A nanobody against a DUF2185 domain-containing protein: questions and answers on the interface

Which surface of the target does the binder cover? The target is a DUF2185 domain-containing protein, and the nanobody lies over a largely apolar patch. Strand residues V16, F32, L41, L43, A53 and L55 contribute to it, along with V50 from a helix and F48 from a loop. Acidic residues E34, D37 and D39 are set in and around this patch, and a loop running from S94 to A100 forms another edge, with E96 and E99 adding more negative charge.

Target sequence: MSNDWAFAEPQTHAVVTLKQITEGEAPILLVFHEKSDGDWLFLDGGPFSVEEASLVPFQTIATLDPSIVELAKLPPGWTAKRSARGEPWQCSPSKELPEA

Starting nanobody sequence: QVQLQESGGGLVQPGGSLRLSCAASGRSSSSFAMGWFRQAPGKGREFVASIVWRLGRIDYTDSVKGRFTISRDNAKNTMYLQMNNLKPEDTATYYCARWAFKGPLTGPEGYDHWGQGTQVTVSS

Folding the sequences together gives this model.
């Protein structure tokens, strides 16, 4: 195999996550692949503050939880959710956020 | 890298309205949080409004609350600032900016990419 990276974005592509995820204190349970800017967000499904958000290389997320490779084909504008690590991902089109 | 471009500025009478747009172009970059700042001649850039897209969090400086509305169109990767009931003290160059994942949402030091600015002049 000359390429073992499953995502279209390079391993160094910056993605959004939470400090509790990168510190190993919370699992990845909610993933957005944004249509607007092509960004990826890897979240724990609970509430968080802006101060908890961080930008990390994509390879950091894949190392923390190799099961995200299952989402390599998640299209822009789609959301993946699961109830716990080890459970199947449920994928659906992302819901619009309310306008202010 | 990423380019931010403001548009929609102009000359209006007091009580008038304008809608500013901030379009992002270039290589992919996170727009998780973005803001509007303004600068009058001889002054620093002041916070006007910010939006944290996925949190639904919006903040305004006190002097624009109830008059200005920040929003984002996901399909167009465009942020807007609807400015109603404009006053002469709103006269400034308006800038959009992308939050750097460090520093405050309400201070210019928290932002790492800036547009070139669009002029808003409110003349009695």
């Amino acid at each position: 195999m000359s390429n073992d990276w499953a995502f279209a974005e390079p391993q160094t592509h910056a993605v959004v996550t939470l400090k509790q995820i990168t510190e190993g204190e919370a699992p990845i349970l909610l993933v957005f692949h944004e249509k607007s800017d092509g960004d990826w967000l890897f979240l724990d499904g609970g509430p968080f503050s802006v101060e908890e958000a961080s930008l990390v290389p994509f390879q950091t997320i894949a190392t923390l939880d190799p099961s995200i490779v299952e989402l390599a084909k998640l299209p822009p504008g789609w959301t993946a959710k699961r109830s716990a690590r080890g459970e199947p991902w449920q994928c659906s089109p992302s819901k619009e956020l309310p306008e202010a | 890298q990423v380019q931010l471009q403001e548009s929609g500025g102009g000359l209006v009478q007091p009580g008038g309205s304008l809608r500013l747009s901030c379009a992002a172009s270039g290589r992919s970059s996170s727009s998780f949080a973005m803001g509007w700042f303004r600068q009058a001649p001889g002054k620093g850039r002041e916070f006007v409004a910010s939006i944290v897209w996925r949190l639904g969090r919006i903040d305004y400086t006190d002097s624009v609350k109830g008059r200005f509305t920040i929003s984002r169109d996901n399909a167009k990767n465009t942020m807007y600032l609807q400015m109603n009931n404009l006053k002469p003290e709103d006269t400034a160059t308006y800038y959009c900016a992308r939050w750097a994942f460090k520093g405050p949402l309400t201070g210019p030091e928290g932002y790492d990419h800036w547009g070139q600015g669009t002029q808003v002049t409110v003349s009695s």

Numbers run sequentially along each chain shown, not by an antibody numbering scheme. The structures and outcomes here are computed, not measured: they are plausible forecasts from a structural model that no experiment has checked.

How does the starting nanobody hold on? In the model, F101 in CDR3 packs on the target's V16, A53, S54 and L55, while W99 and L105 pack on its V50. In CDR2, R54 forms a salt bridge with the target's E34 and packs on its F32 and L41. CDR1 adds F32, which packs on the target's V16, L41, F48 and A53, and serines that hydrogen-bond to its D37 and D39.

1. What happens when the first candidate combines two swaps, R54K in CDR2 and F101Y in CDR3?
Result: R54K with F101Y is predicted to destabilize the complex severely, so the parent sequence stays as it is. Before the swaps, R54 pairs with the target's E34 and F101 fills the space beside its V16, A53, S54 and L55. Afterwards the model settles on no reliable placement, so no new contacts can be read. Lysine keeps the positive charge and tyrosine keeps the ring but adds a polar hydroxyl; the pair does not show which change matters.

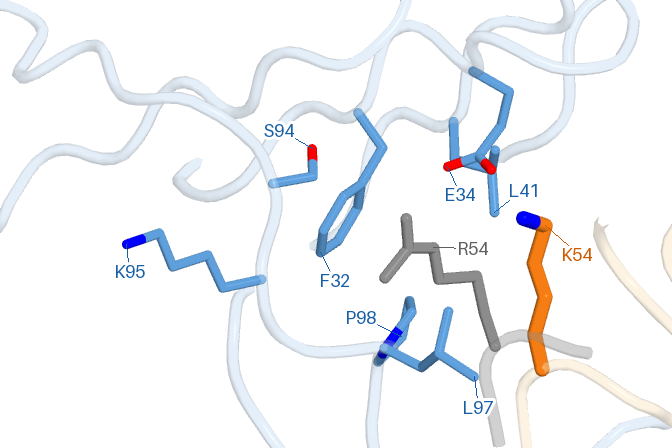
Close-up of R54K with target residues F32, E34, L41, S94, K95, L97 and P98; the old side chain is gray, the new one orange and the target's residues blue. These views use one predicted model apiece and draw its polar contacts as dashes; only those that persist from model to model count as bonds in the text.

2. Can CDR2 take R57F while CDR3 takes F101L?
Result: R57F with F101L scores far below the parent sequence and is not carried forward. R57 starts with only a marginal contact to the target's V50, whereas F101 packs on four target residues. The model loses confidence in how the two proteins sit together. Leucine is apolar but has no aromatic ring, which may leave F101's site poorly filled, though R57F could share the blame.

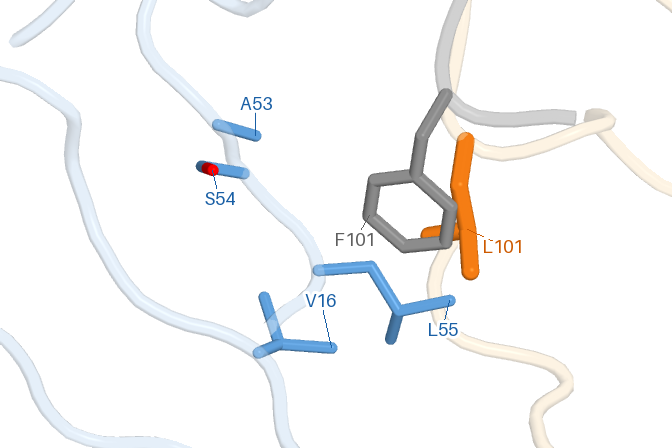
Close-up of F101L with target residues V16, A53, S54 and L55.

3. Does a smaller aromatic ring serve at CDR2 position 53, in the swap W53F?
Result: W53F is predicted to be deleterious, and the parent sequence keeps its tryptophan. W53 packs on the target's L97; F53 scarcely reaches it. The likely reason is size, since phenylalanine offers less apolar surface than tryptophan.

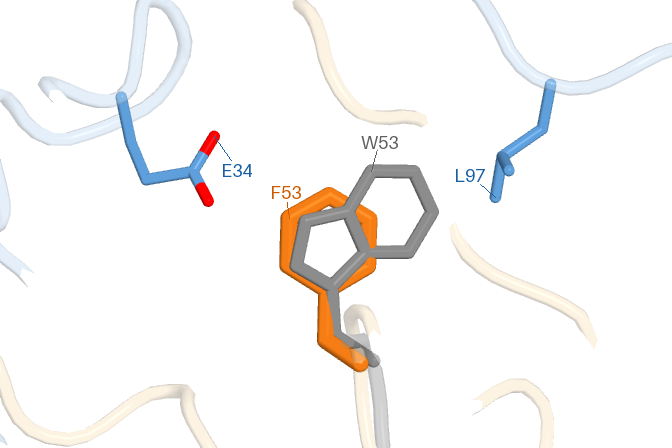
Close-up of W53F with target residues E34 and L97.

4. What do R54P and I58V, both in CDR2, do together?
Result: R54P with I58V is predicted to diminish binding greatly, and neither swap is kept. R54 had its salt bridge to the target's E34 and its packing on F32 and L41, while I58 packed on the target's A100. No dependable arrangement of the complex emerges afterwards. Proline cannot supply the positive charge that E34 attracts, a probable part of the loss, but the milder I58V is not tested separately.

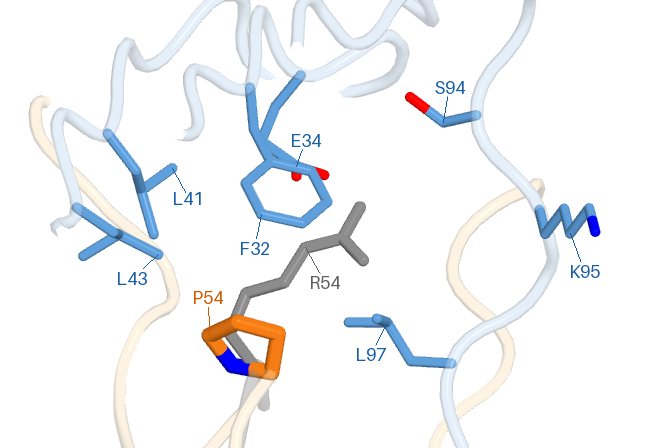
Close-up of R54P with target residues F32, E34, L41, L43, S94, K95 and L97.

5. How does the complex respond to an aromatic side chain at CDR2 position 55, through L55F?
Result: L55F is predicted to stabilize the complex, and it joins the parent sequence. The binder's L55 packs only on the target's F48, while F55 packs on the target's F32, L43 and F48. Nearby, the side chain of R54 gains a hydrogen bond to the backbone of the target's K95, and R57 both packs on F48 and hydrogen-bonds to its backbone. The binder's V52 gives up its packing on V50. A plausible reading is that the larger aromatic side chain covers more of this apolar patch.

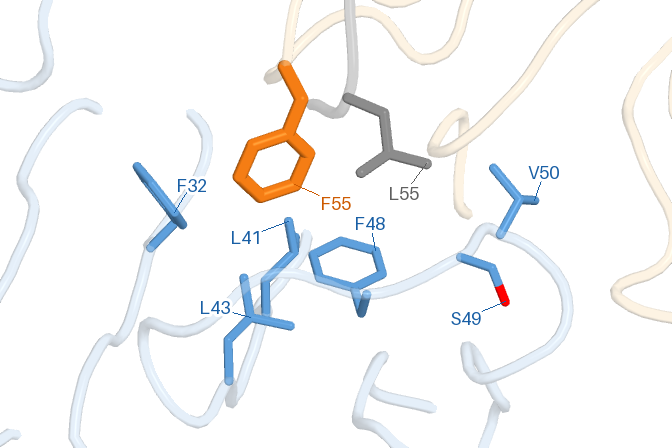
Close-up of L55F with target residues F32, L41, L43, F48, S49 and V50.

6. Does CDR1 tolerate losing a side chain at position 28, in S28G?
Result: S28G scores below the parent sequence, which therefore retains S28. Neither the serine nor the glycine holds a steady contact with the target in this comparison. Elsewhere, the side chain of S31 gains a hydrogen bond to the target's D37, but R57 loses both its packing on F48 and its hydrogen bond to that residue's backbone. The lost R57 contacts fit the lower rank, yet nothing in the contacts shows how position 28 causes them.

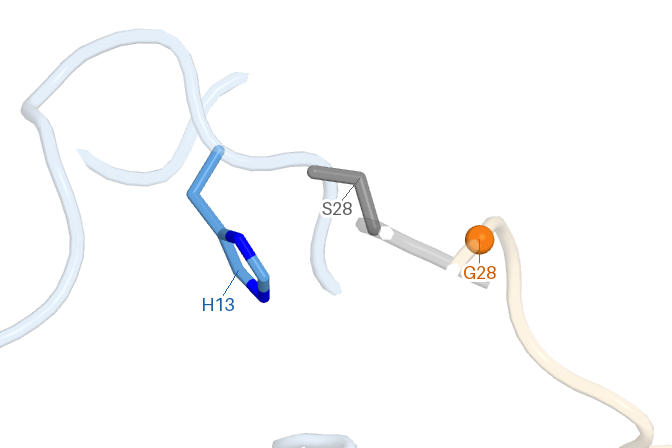
Close-up of S28G with target residue H13.

7. What if the hydroxyl at CDR1 position 31 is removed by S31A?
Result: S31A is predicted to be deleterious, and the serine stays. The hydrogen bond from the binder's backbone at position 31 to the target's D37 survives, as it does not depend on the side chain. What disappears lies in CDR2: W53 no longer packs on the target's L97, nor R57 on its F48. These losses agree with the outcome, but the contacts do not explain why so small a swap brings them about.

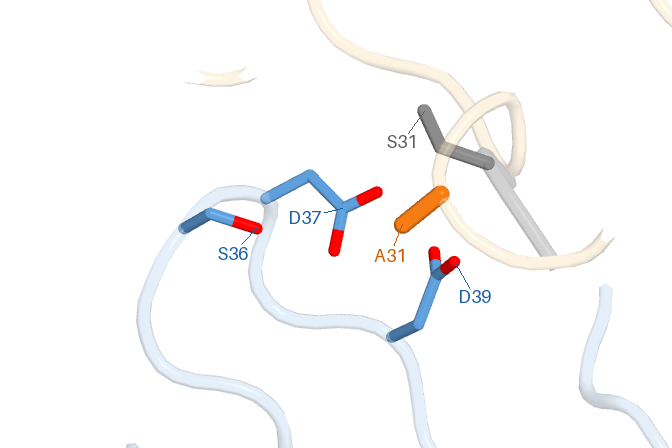
Close-up of S31A with target residues S36, D37 and D39.

8. Can the two CDR3 aromatics be trimmed together, as W99F and F101L?
Result: W99F with F101L is predicted to destabilize the complex, though less drastically than the earlier pair containing F101L. The parent sequence is unchanged. F99 still packs on the target's V50. L101 keeps A53 and L55 but loses V16 and S54, while R54 gains packing on the target's L97. Reduced aromatic surface in CDR3 is a reasonable explanation, but the two swaps cannot be separated here.

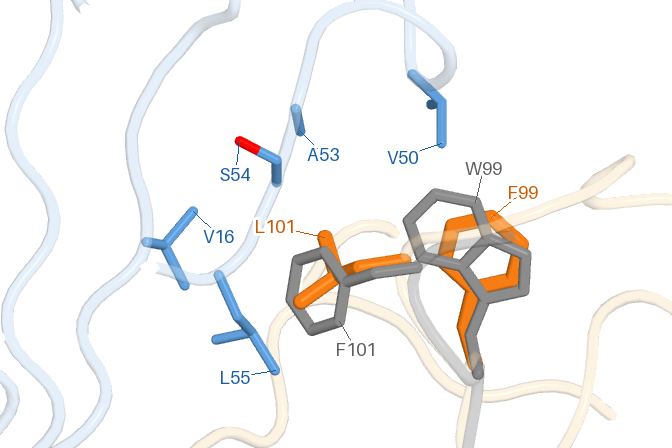
Close-up of W99F and F101L with target residues V16, V50, A53, S54 and L55.

9. What does a polar side chain do at CDR2 position 56, where G56N replaces glycine?
Result: G56N is predicted to boost binding, and it is carried forward alongside L55F. The new side chain itself does little: G56 grazes the target's L97, and N56 makes only a slight contact with P98. The clearer gain is in the framework, where N74 forms a hydrogen bond with the target's E99. How position 56 would encourage that bond is not evident from the contacts.

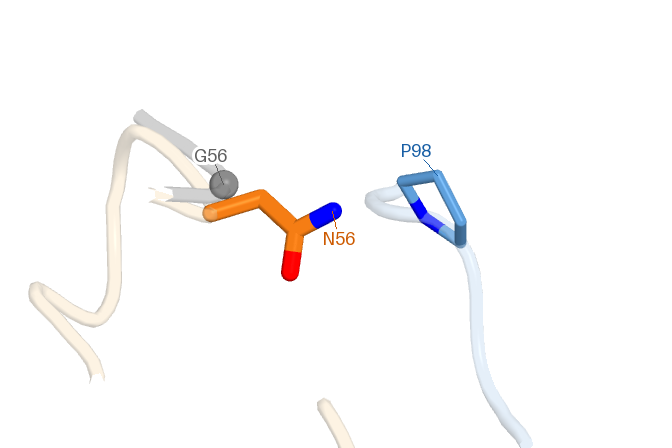
Close-up of G56N with target residue P98.

10. Can a short, uncharged side chain replace the arginine at CDR2 position 54, in R54T?
Result: R54T alone scores far below the parent sequence and is dropped. In the parent, R54 packs on the target's F32, L41 and L97, forms a salt bridge with E34 and hydrogen-bonds to the backbone of K95. T54 retains only a hydrogen bond to E34 and packing on L41. R57 also loses its contacts with the target's F48, and N74 swaps a hydrogen bond to the backbone of L97 for packing on S36. Threonine is smaller and carries no charge to balance E34, which probably accounts for much of the damage.

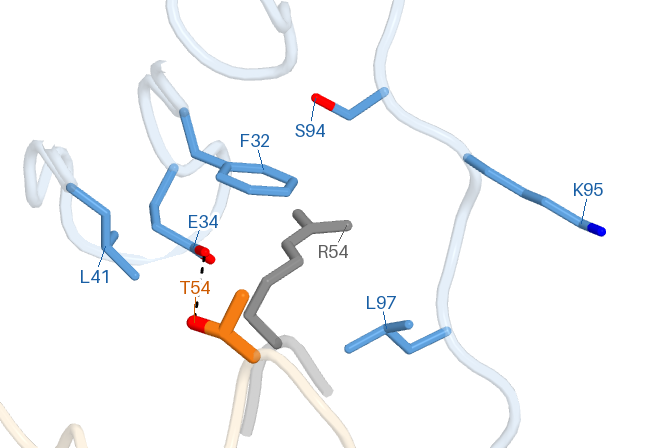
Close-up of R54T with target residues F32, E34, L41, S94, K95 and L97.

11. How does CDR1 fare with two apolar swaps, S30L and F32I?
Result: S30L with F32I is predicted to be strongly deleterious, so both original residues remain. S30 hydrogen-bonds to the target's D39, and the binder's F32 packs on the target's V16, L41, F48 and A53. With both changed, the modelled complex has no trustworthy pose. Leucine cannot hydrogen-bond to D39 through its side chain, and isoleucine lacks an aromatic ring; either could contribute, and the pair leaves their shares unknown.

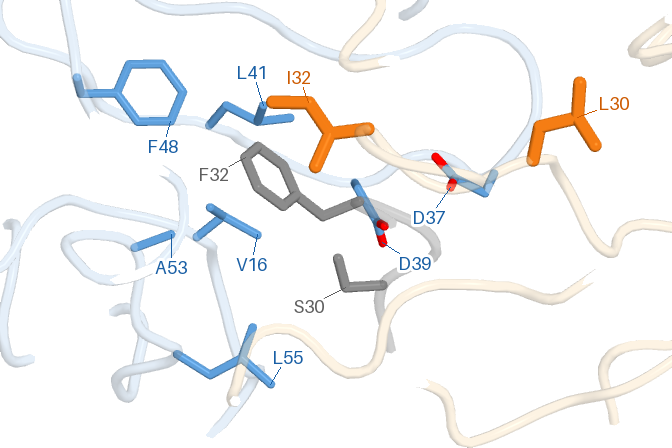
Close-up of S30L and F32I with target residues V16, D37, D39, L41, F48, A53 and L55.

12. Is a branched apolar side chain enough at CDR3 position 101, with F101I as the only swap?
Result: F101I is predicted to diminish binding severely, and F101 is retained. The phenylalanine packs on the target's V16, A53, S54 and L55; with isoleucine, the model cannot place the partners reliably. Because isoleucine is also apolar, the loss suggests that greasiness alone is insufficient and that the aromatic ring matters.

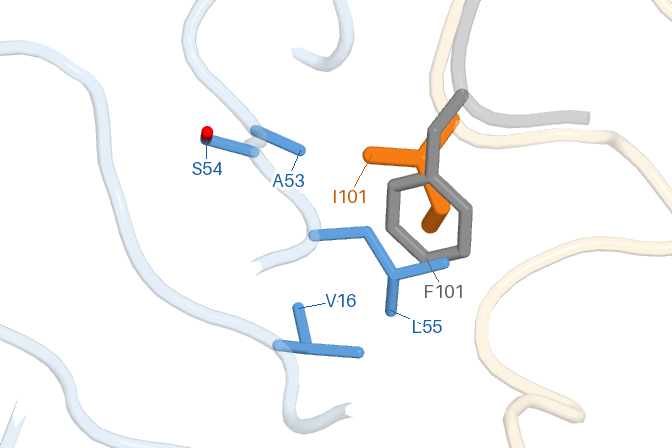
Close-up of F101I with target residues V16, A53, S54 and L55.

13. Would a longer, unbranched apolar side chain do better at the same position, in F101M?
Result: F101M also scores far below the parent sequence, which goes forward unaltered. The same four target residues, V16, A53, S54 and L55, lose their well-defined partner, and no firm pose replaces it. Methionine is apolar but not aromatic, so this single swap supports the same inference about the ring.

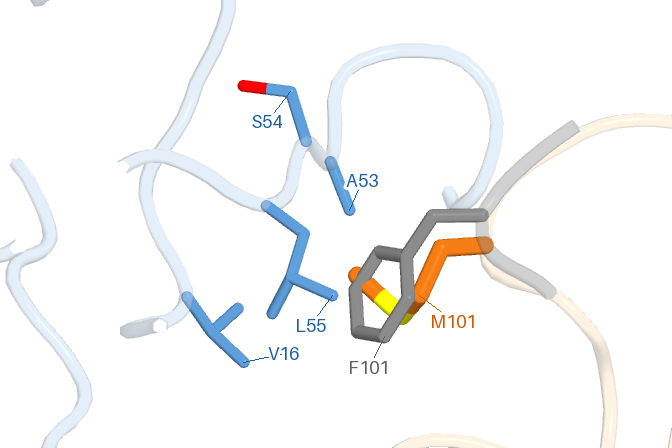
Close-up of F101M with target residues V16, A53, S54 and L55.

14. What follows from placing an acid in CDR3 with F101E while R57H alters CDR2?
Result: R57H with F101E is predicted to destabilize the complex drastically, and both swaps are rejected. R57 had packed on the target's F48 and hydrogen-bonded to its backbone, and F101 had its usual four partners. The model offers no confident arrangement for the new pair. A negative charge is a poor match for the mostly apolar surroundings of position 101, though R57H may add to the harm.

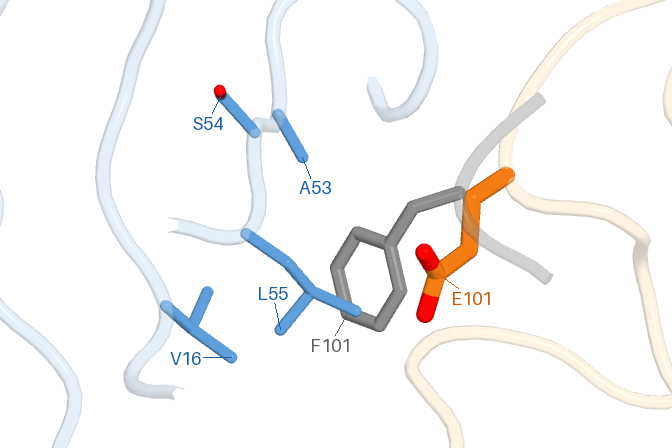
Close-up of F101E with target residues V16, A53, S54 and L55.

15. Is the phenylalanine at CDR2 position 55 still useful now that N56 is beside it, or can F55L restore the leucine?
Result: F55L is predicted to be deleterious, so F55 stays. L55 of the binder packs on the target's F48 and V50, whereas F55 reaches F32, L43 and F48. The hydrogen bond from R54 to the backbone of the target's K95 vanishes, as do both R57 contacts with F48. This mirrors the earlier L55F comparison and again points to the larger aromatic side chain as the better cover for this patch.

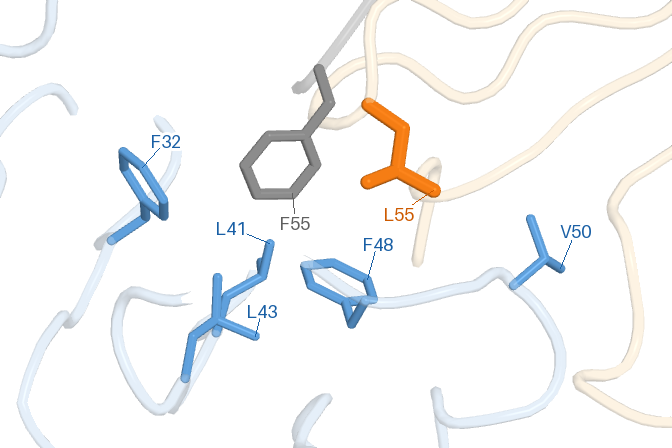
Close-up of F55L with target residues F32, L41, L43, F48 and V50.

16. Could another aromatic help at neighboring CDR2 position 56, through N56F?
Result: N56F scores below the parent sequence, and N56 is kept. F56 does pack on the target's F48, but the whole pose moves. W53 gains packing on the target's F32, L41 and L43, while S30 loses its hydrogen bond to D39, R54 its packing on L41 and F55 its packing on F32. A bulky apolar side chain here probably competes with neighbors already using the patch.

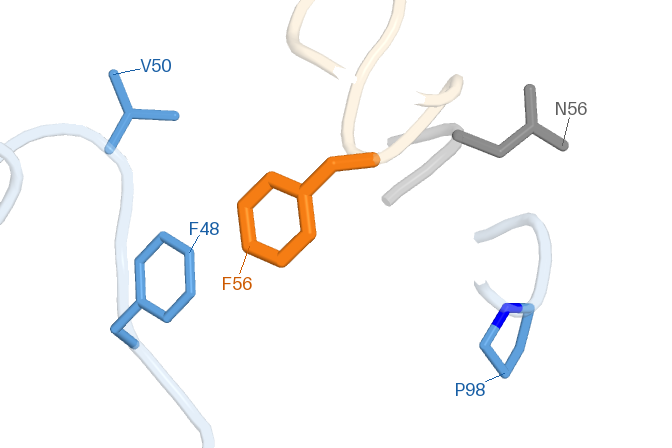
Close-up of N56F with target residues F48, V50 and P98.

17. What is the effect of two swaps to small polar residues, I58T in CDR2 and G110S in CDR3?
Result: I58T with G110S is predicted to be beneficial, and both enter the parent sequence. Neither position has a steady target contact before or after the change. The one gain listed is in the framework, where S71 packs on the target's E99. The contacts do not explain the improvement, nor can it be assigned to one swap.

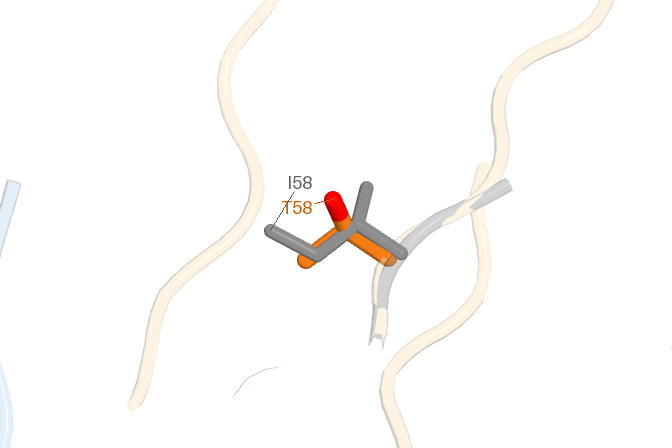
Close-up of I58T, with no target residue close enough to be drawn.

Which sequence ranks best overall? It is the parent sequence after that last candidate, carrying L55F, G56N, I58T and G110S, and it is predicted to bind far better than the starting nanobody.

Best nanobody sequence: QVQLQESGGGLVQPGGSLRLSCAASGRSSSSFAMGWFRQAPGKGREFVASIVWRFNRTDYTDSVKGRFTISRDNAKNTMYLQMNNLKPEDTATYYCARWAFKGPLTGPESYDHWGQGTQVTVSS

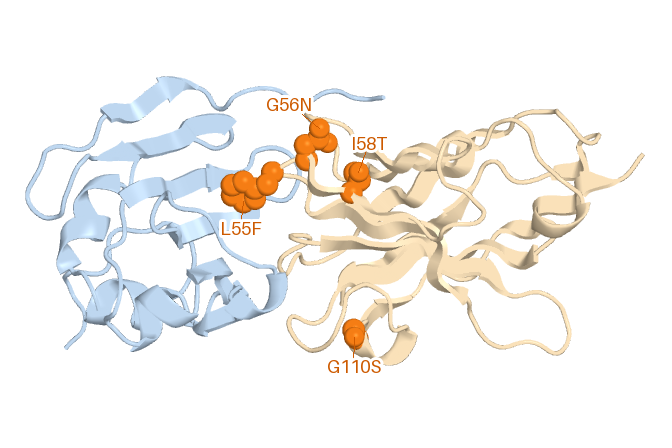
The whole final complex, with the target pale blue, the binder pale orange and the side chains that differ from the start shown as orange spheres.

What does this target want from a binder? The predictions favor an aromatic, uncharged side chain at CDR3 position 101, against the target's V16, A53, S54 and L55. Isoleucine and methionine each fail there alone; leucine, tyrosine and glutamate fail only in company with other swaps, so their own effects are less certain. At position 54, arginine is favored because it joins charge pairing with E34 to packing on F32 and L41. Threonine alone is much worse, and lysine and proline do badly within pairs.

Position 55 favors phenylalanine over leucine in both directions tested, and position 53 favors tryptophan over phenylalanine for reaching L97. Position 56 favors asparagine over both glycine and phenylalanine, so more aromatic bulk is not always better. In CDR1, serine is preferred at 28 and 31, although the contacts do not say why. Keeping S30 near D39 and F32 on the apolar patch is prudent, but those two were changed only together. The same caution covers W99, which packs on V50, and the joint benefit of I58T and G110S.

Along the framework edge, the final model has R72 in a salt bridge with the target's D37, and N74 hydrogen-bonded to its E99. Positive or polar side chains suit that acidic rim, whereas the binder's D73 sits near E99 with the same charge, a possible weakness that no candidate tests. Overall, the predictions favor aromatic cover for the apolar patch and an arginine for E34, and they warn against exchanging the key aromatic at 101 for a merely greasy side chain.